User: The target is the flagellar FliJ protein from Alphaproteobacteria.

Target sequence: MTKPRDIFQRLALREKMTVMARAETIRTLDDEHKKISNIGDKLTEMADNTRPHPGLTSMMSLRAAQHYGGKISEQLKVIEQRMSFLEDEINEERFTLGTALNRQNRAEEKSRQYQLTKREEKQEKAETDIPRAHHPKG

Starting nanobody, numbered sequentially along the chain: DVQLVESGGGVVQPGGSLRLSCVASGYTFGIHRMGWYRQAPGKEREKVAHINIYGSTAYADSAKGRFTISRDESKNTVYLQMNSLRPEDTAAYYCRAANRADWKIYWGQGTLVTVSS

Structure prediction before any mutation:
Amino acid sequence: MTKPRDIFQRLALREKMTVMARAETIRTLDDEHKKISNIGDKLTEMADNTRPHPGLTSMMSLRAAQHYGGKISEQLKVIEQRMSFLEDEINEERFTLGTALNRQNRAEEKSRQYQLTKREEKQEKAETDIPRAHHPKG
Amino acid sequence: DVQLVESGGGVVQPGGSLRLSCVASGYTFGIHRMGWYRQAPGKEREKVAHINIYGSTAYADSAKGRFTISRDESKNTVYLQMNSLRPEDTAAYYCRAANRADWKIYWGQGTLVTVSS
Repeated sequence: MTKPRDIFQRLALREKMTVMARAETIRTLDDEHKKISNIGDKLTEMADNTRPHPGLTSMMSLRAAQHYGGKISEQLKVIEQRMSFLEDEINEERFTLGTALNRQNRAEEKSRQYQLTKREEKQEKAETDIPRAHHPKG
Repeated sequence: DVQLVESGGGVVQPGGSLRLSCVASGYTFGIHRMGWYRQAPGKEREKVAHINIYGSTAYADSAKGRFTISRDESKNTVYLQMNSLRPEDTAAYYCRAANRADWKIYWGQGTLVTVSS
């Protein structure tokens, strides 16, 4: 091992790739959550459209409305469970992203410190190589 | 349905180590993430660590460098190796699994860890 490497710069890059991957996963989960939410909104609209209209209402119309609303209510419960699951998973991915971002920031700070040390070593070597001026007086 | 059973808790002195295990059974095919949470008396439950089916891990700051989450080759068991334990690590430790096949979050019953001199 003859040359030091900036291992903190390499660590920072690895954490940056993790941040990018977690952000992409969060985007995908957000998109899935939105699609499921839209299905839920549609089912809610359908449930509102099954309410009896003011005026003459037969017992058959009431029973049909209750059956159709019950089917929609069952599907809405499934939708709500899936949305809750996705929300929890999004929160877990945000935790992972935050942890990786903190590691990236810490590694970038250490890389700056390492680069400053290398610059100081290079300056010291340059100063050592400068010939001393001849002192004419003694 | 999935059942999670934790084990490995106990009483240790500060600086000691414990290894917690969580065994998942039942409909485990869709489990894609497992992890550990803890709850100390009078405090809210907090995340400690998790691991996904690809081996990617994340740790809370309080656990980083002292705790290691891992899973065995069967992918139905996860471990939390806890080293350099401190009195503030005293808590009930709970296993959590996220199952994408049934869209459910599962919790274990908890295992008690006490760190005291």

Model: All structures and outcomes here are computed predictions, with no experimental check.

User: What does W to L at position 103, in the binder's CDR3, do?

Model: This mutant comes out far ahead in the prediction and becomes the reference. The tryptophan lies against target I36, R82, F85 and L86, and leucine keeps all but I36. The binder shifts, its Y54 gaining a hydrogen bond to target E93 while its A58 leaves target F95. The benefit may come from this repositioning more than from leucine itself.

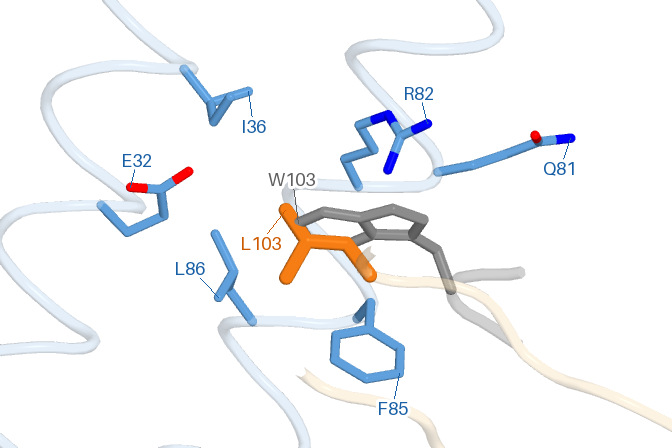
W to L at position 103 near target I36, R82, F85 and L86, with the old side chain gray, the new one orange and target residues blue. These views use one predicted model apiece and draw its polar contacts as dashes; some don't hold up in repeat predictions, and the text doesn't count them.

User: With L103 in place, what about S to E at position 56, in CDR2?

Model: Predicted binding is about the same, so the reference stays. Serine only grazes the target, whereas glutamate rests against target T96 and hydrogen-bonds to it. Binder N52 loses its own bond to that threonine, so the changes may cancel.

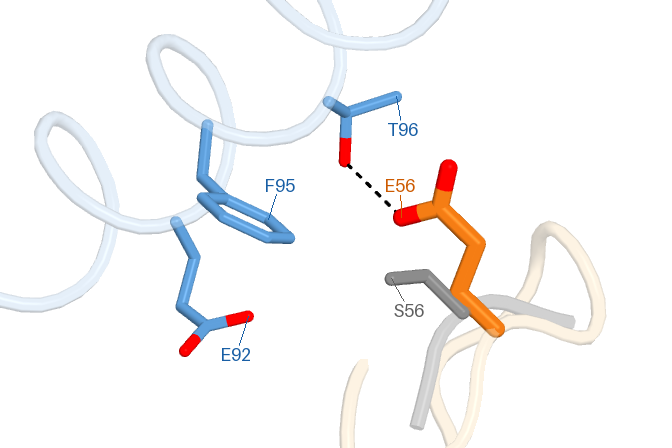
S to E at position 56, with target E92, F95 and T96.

User: And H to N at position 32, in CDR1?

Model: It comes out level in the prediction and is not kept. Histidine hardly reaches target E89, and asparagine only brushes target E89 and E93, suggesting that little depends on this side chain.

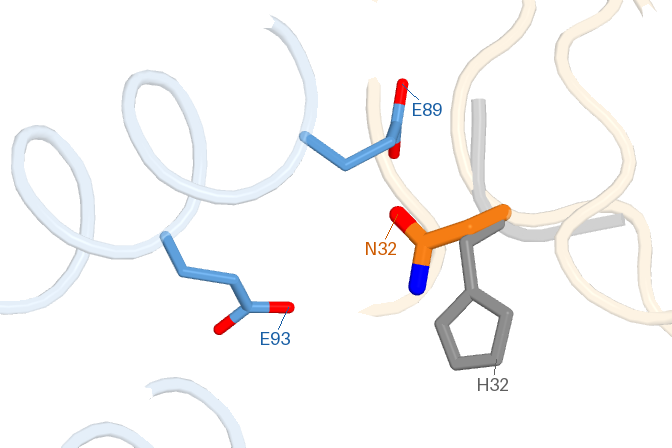
H to N at position 32, with target E89 and E93.

User: What if S to E at position 56 is paired with K to R at position 104, in CDR3?

Model: The pair is expected to bind about as well as the reference, which stands. Binder E56 again replaces N52 in bonding to target T96, but also sits near the like charge of target E92. Either basic residue at 104 merely skims target F85.

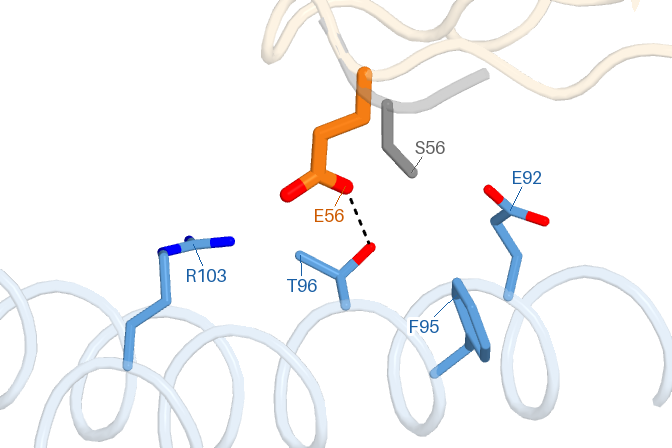
S to E at position 56 in the double mutant, with target E92, F95, T96 and R103.

User: How does R to L at position 33, in CDR1, fare?

Model: It is neither a better nor a poorer predicted binder, and R33 stays. Leucine gives up the salt bridge to target E89 but still lies against target E92, and binder Y54 gains contact with target T96. The added packing may offset the lost charge pair.

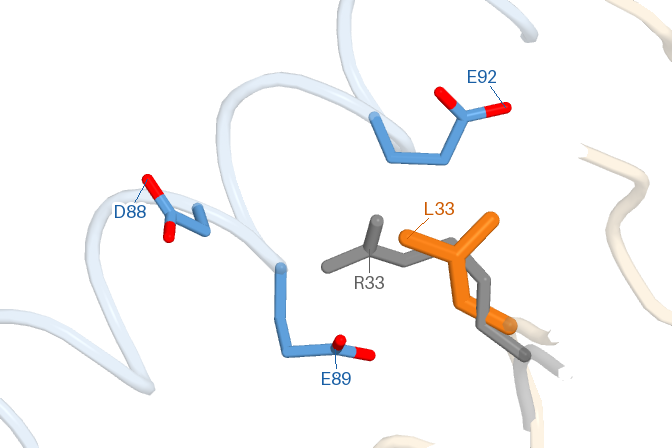
R to L at position 33, with target D88, E89 and E92.

User: What about S to E at position 56, Y to Q at position 59 and K to R at position 104 together?

Model: The prediction is essentially a tie, leaving the reference unchanged. Binder E56 bonds to target T96, again close to target E92. Neither residue at 59, in CDR2, holds a steady contact, and position 104 stays marginal. Binder H50 and N52 lose hydrogen bonds to target E92 and T96 respectively, with no evident net cost.

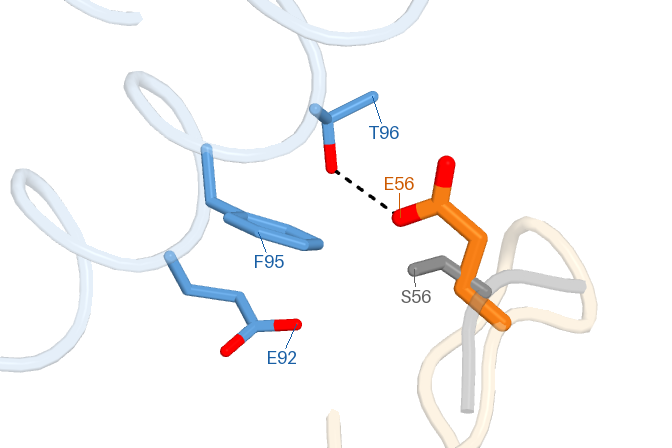
S to E at position 56 in the triple mutant, with target E92, F95 and T96.

User: What happens with A to M at position 98, in CDR3?

Model: The mutant is expected to be a much weaker binder and is dropped. Alanine sits against target F85, and with methionine no reliable binding arrangement emerges. There is probably too little room for the longer side chain.

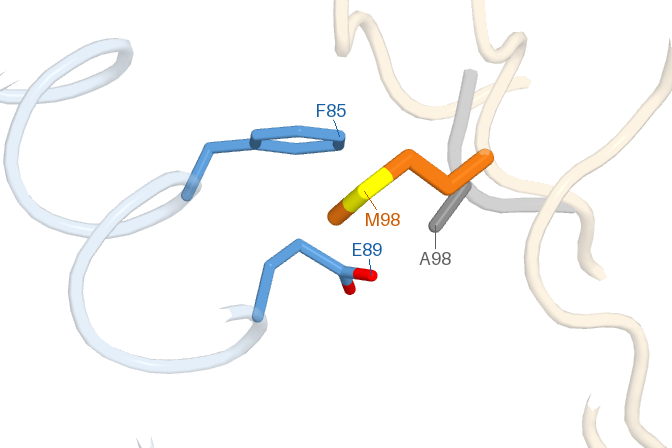
A to M at position 98, laid onto the reference pose, with target F85 and E89.

User: And S to E at position 56, Y to Q at position 59 and L to W at position 103?

Model: This is a better predicted binder and the new reference. The binder shifts, and E56 now meets target T18, with a hydrogen bond, and forms a salt bridge with target R22. Binder Q59 is only at the fringe of the interface. The restored W103 regains target I36 and adds a backbone hydrogen bond with target Q81. Binder R33 gains salt bridges to target E92 and E93, while binder N52 and Y54 lose hydrogen bonds.

This mutant differs from the start only at 56 and 59, so that pair helps alongside W103, although it shows no gain alongside L103 and R104. The preferred residue at 103 therefore seems to depend on how the rest of the binder sits.

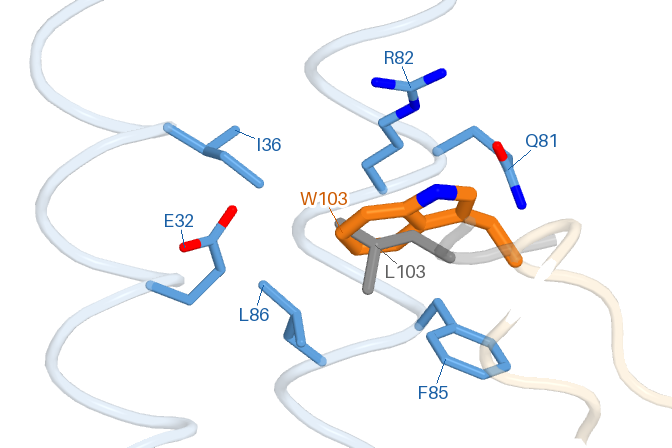
L to W at position 103, with target I36, Q81, R82, F85 and L86.

User: From there, what do R to Y at position 33 and R to K at position 100 do?

Model: They come out ahead in the prediction, and both join the reference. At 33, arginine's salt bridges to target E89, E92 and E93 give way to a tyrosine that lies across target E92, E93 and T96 and hydrogen-bonds to the last two. In CDR3, K100 keeps arginine's contacts with target F85 and E89 but pairs with target E32 in place of E93. A polar ring and a flexible positive charge plausibly suit this acidic surface, though neither can be credited alone.

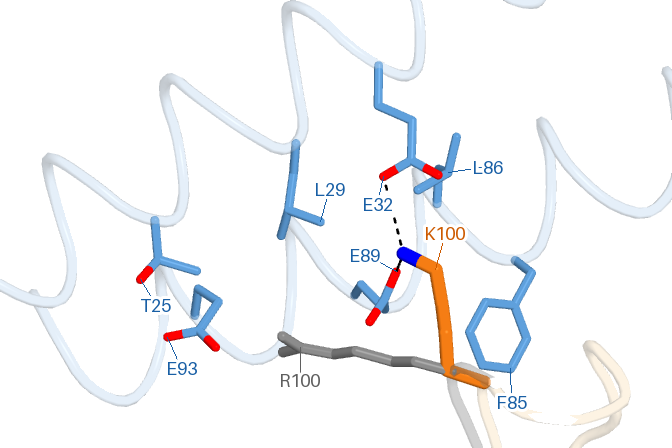
R to K at position 100, with target E32, F85, E89 and E93.

User: What about E to R at position 56, with R to Y at position 96 and D to N at position 102 in CDR3?

Model: That is a far poorer predicted binder, so the reference holds. The mutant cannot be placed on the target with confidence. In the reference, binder E56 pairs with target R22, binder R96 pairs with target D88 and E92, and binder D102 scarcely meets target Q81. Removing both sets of salt bridges is a likely cause, but their shares are unknown.

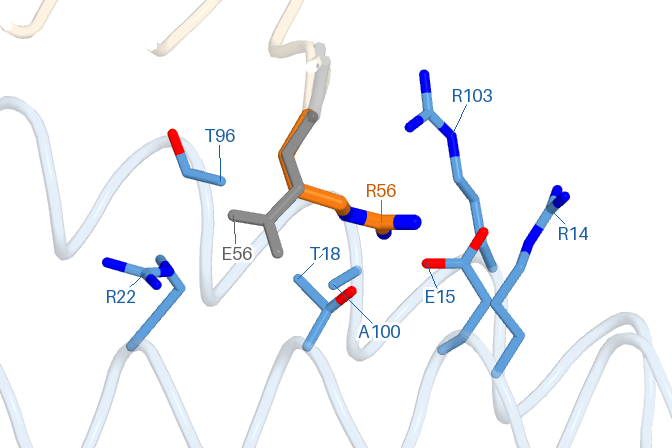
E to R at position 56, laid onto the reference pose, with target residues including T18 and R22.

User: How about A to Q at position 58, in CDR2, with N to D at position 99, in CDR3?

Model: The mutant comes out far behind in the prediction and is set aside. Binder A58 fits against target F95 and T99, while glutamine keeps F95 and bonds to target E92. The binder moves, and its Y33 loses the hydrogen bonds to target E93 and T96. Position 99 only brushes target F85 either way. Extra bulk at 58 or added negative charge near an acidic surface could be responsible.

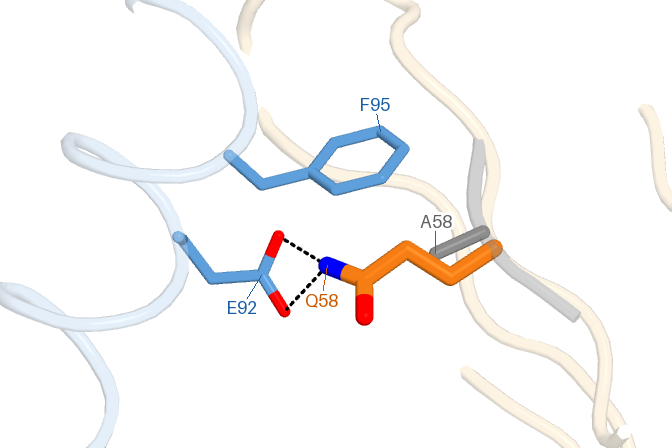
A to Q at position 58, with the old binder laid onto the new pose beside target E92 and F95.

User: What does R to E at position 96 do alone?

Model: It is expected to give a much weaker binder, so R96 stays. The arginine bridges to target D88 and E92, and with glutamate no dependable complex is modelled. Reversing the charge probably turns attraction into repulsion.

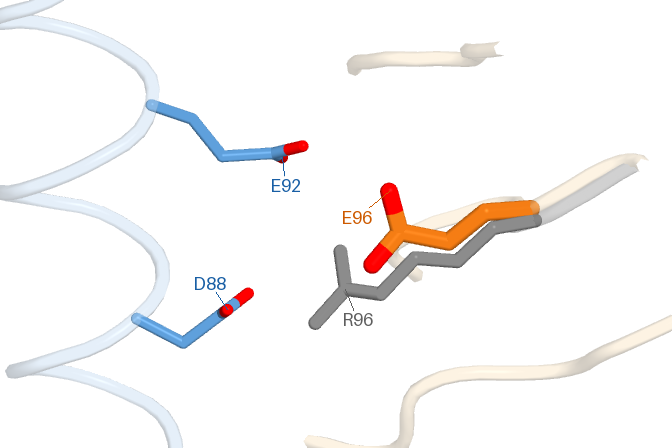
R to E at position 96, laid onto the reference pose, with target D88 and E92.

User: And Y to F at position 33 with K to F at position 104?

Model: This is a much poorer predicted binder, and neither substitution is kept. Without the hydroxyl, F33 cannot hydrogen-bond to target E93 and T96, and it has no lasting contact as the binder shifts. Binder K47 and H50 also lose their hold on target F95. Position 104 is peripheral before and after, which points to the hydroxyl without isolating it.

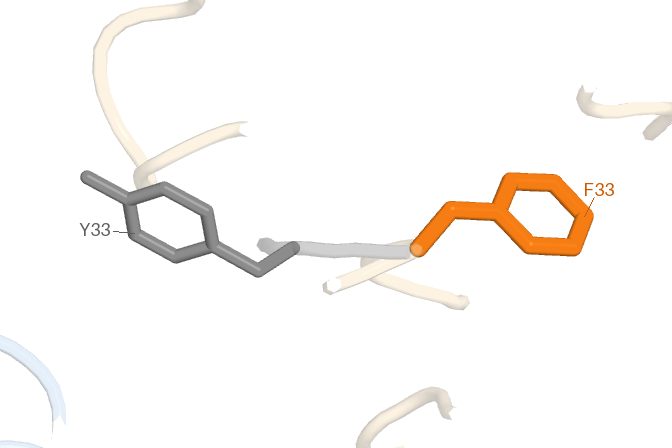
Y to F at position 33, with the old binder laid onto the new pose and no target residue close enough to draw.

User: What about H to I at position 50 and Q to N at position 59, both in CDR2?

Model: They come out about even in the prediction, and the reference is retained. Isoleucine preserves histidine's packing against target E92 and F95 but loses its hydrogen bond to target T96, so that bond seems dispensable. Position 59 remains marginal. Elsewhere, binder Y37 gains a bond to target E92, while binder K100 leaves target E89 and binder I105 leaves target F85.

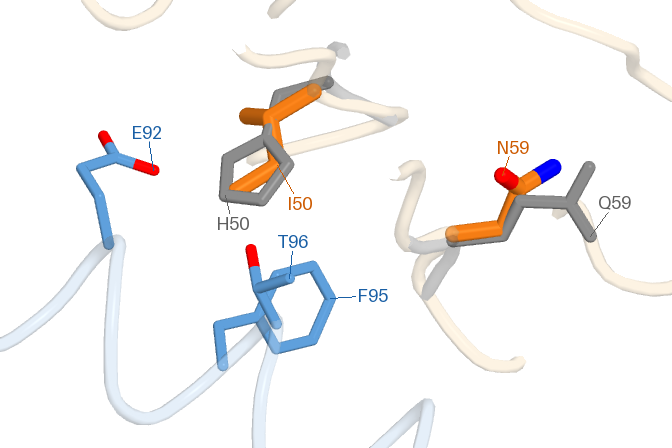
H to I at position 50 and Q to N at position 59, with target E92, F95 and T96.

User: How does E to P at position 56 fare?

Model: It falls far behind the reference in the prediction. Proline cannot make glutamate's hydrogen bond to target T18 or its salt bridge to target R22, and binder Y33 also loses much of its contact. Serine lacks those bonds too, but proline may additionally constrain the loop's backbone.

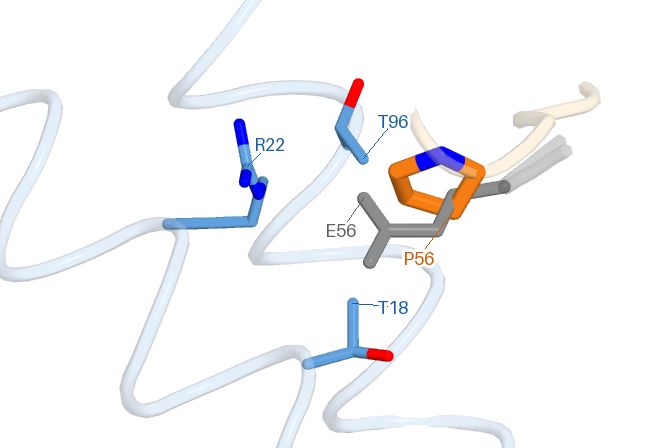
E to P at position 56, with target T18, R22 and T96.

User: Which design is best overall?

Model: It is the current reference, expected to be a much stronger binder than the start. It carries R to Y at position 33, S to E at position 56, Y to Q at position 59 and R to K at position 100.

Final sequence: DVQLVESGGGVVQPGGSLRLSCVASGYTFGIHYMGWYRQAPGKEREKVAHINIYGETAQADSAKGRFTISRDESKNTVYLQMNSLRPEDTAAYYCRAANKADWKIYWGQGTLVTVSS

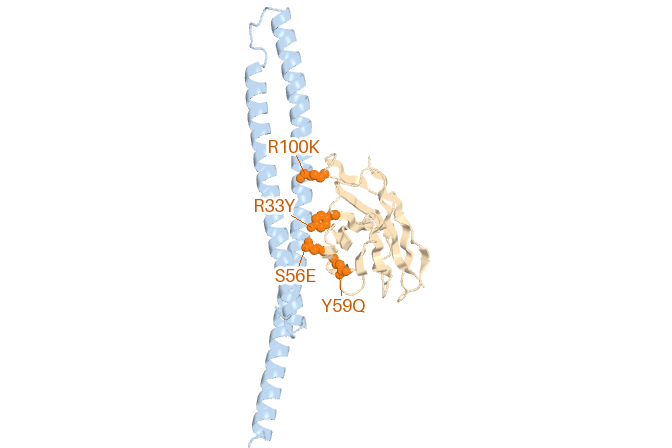
The final complex, with the target pale blue, the binder pale orange and side chains that differ from the start as orange spheres.

User: What does this target want from a binder?

Model: The predictions favor charges that complement its helical surface: binder R96 facing target D88 and E92, framework K47 facing target E92, binder K100 facing target E32 and E89, and binder E56 facing target R22. At 33 they favor tyrosine in the final arrangement, where it both packs and hydrogen-bonds to target E93 and T96.

They also favor close packing around two target phenylalanines. Binder A98, W103 and I105 surround target F85, while binder H50 and A58 meet target F95, with isoleucine tolerated at 50. Position 103 takes a hydrophobic side chain whose best size appears to depend on the pose.

They disfavor negative charge at 96, a long side chain at 98 and proline at 56. Positive charge at 56, extra bulk at 58 and phenylalanine at 33 also look risky, though that evidence comes only from combined substitutions.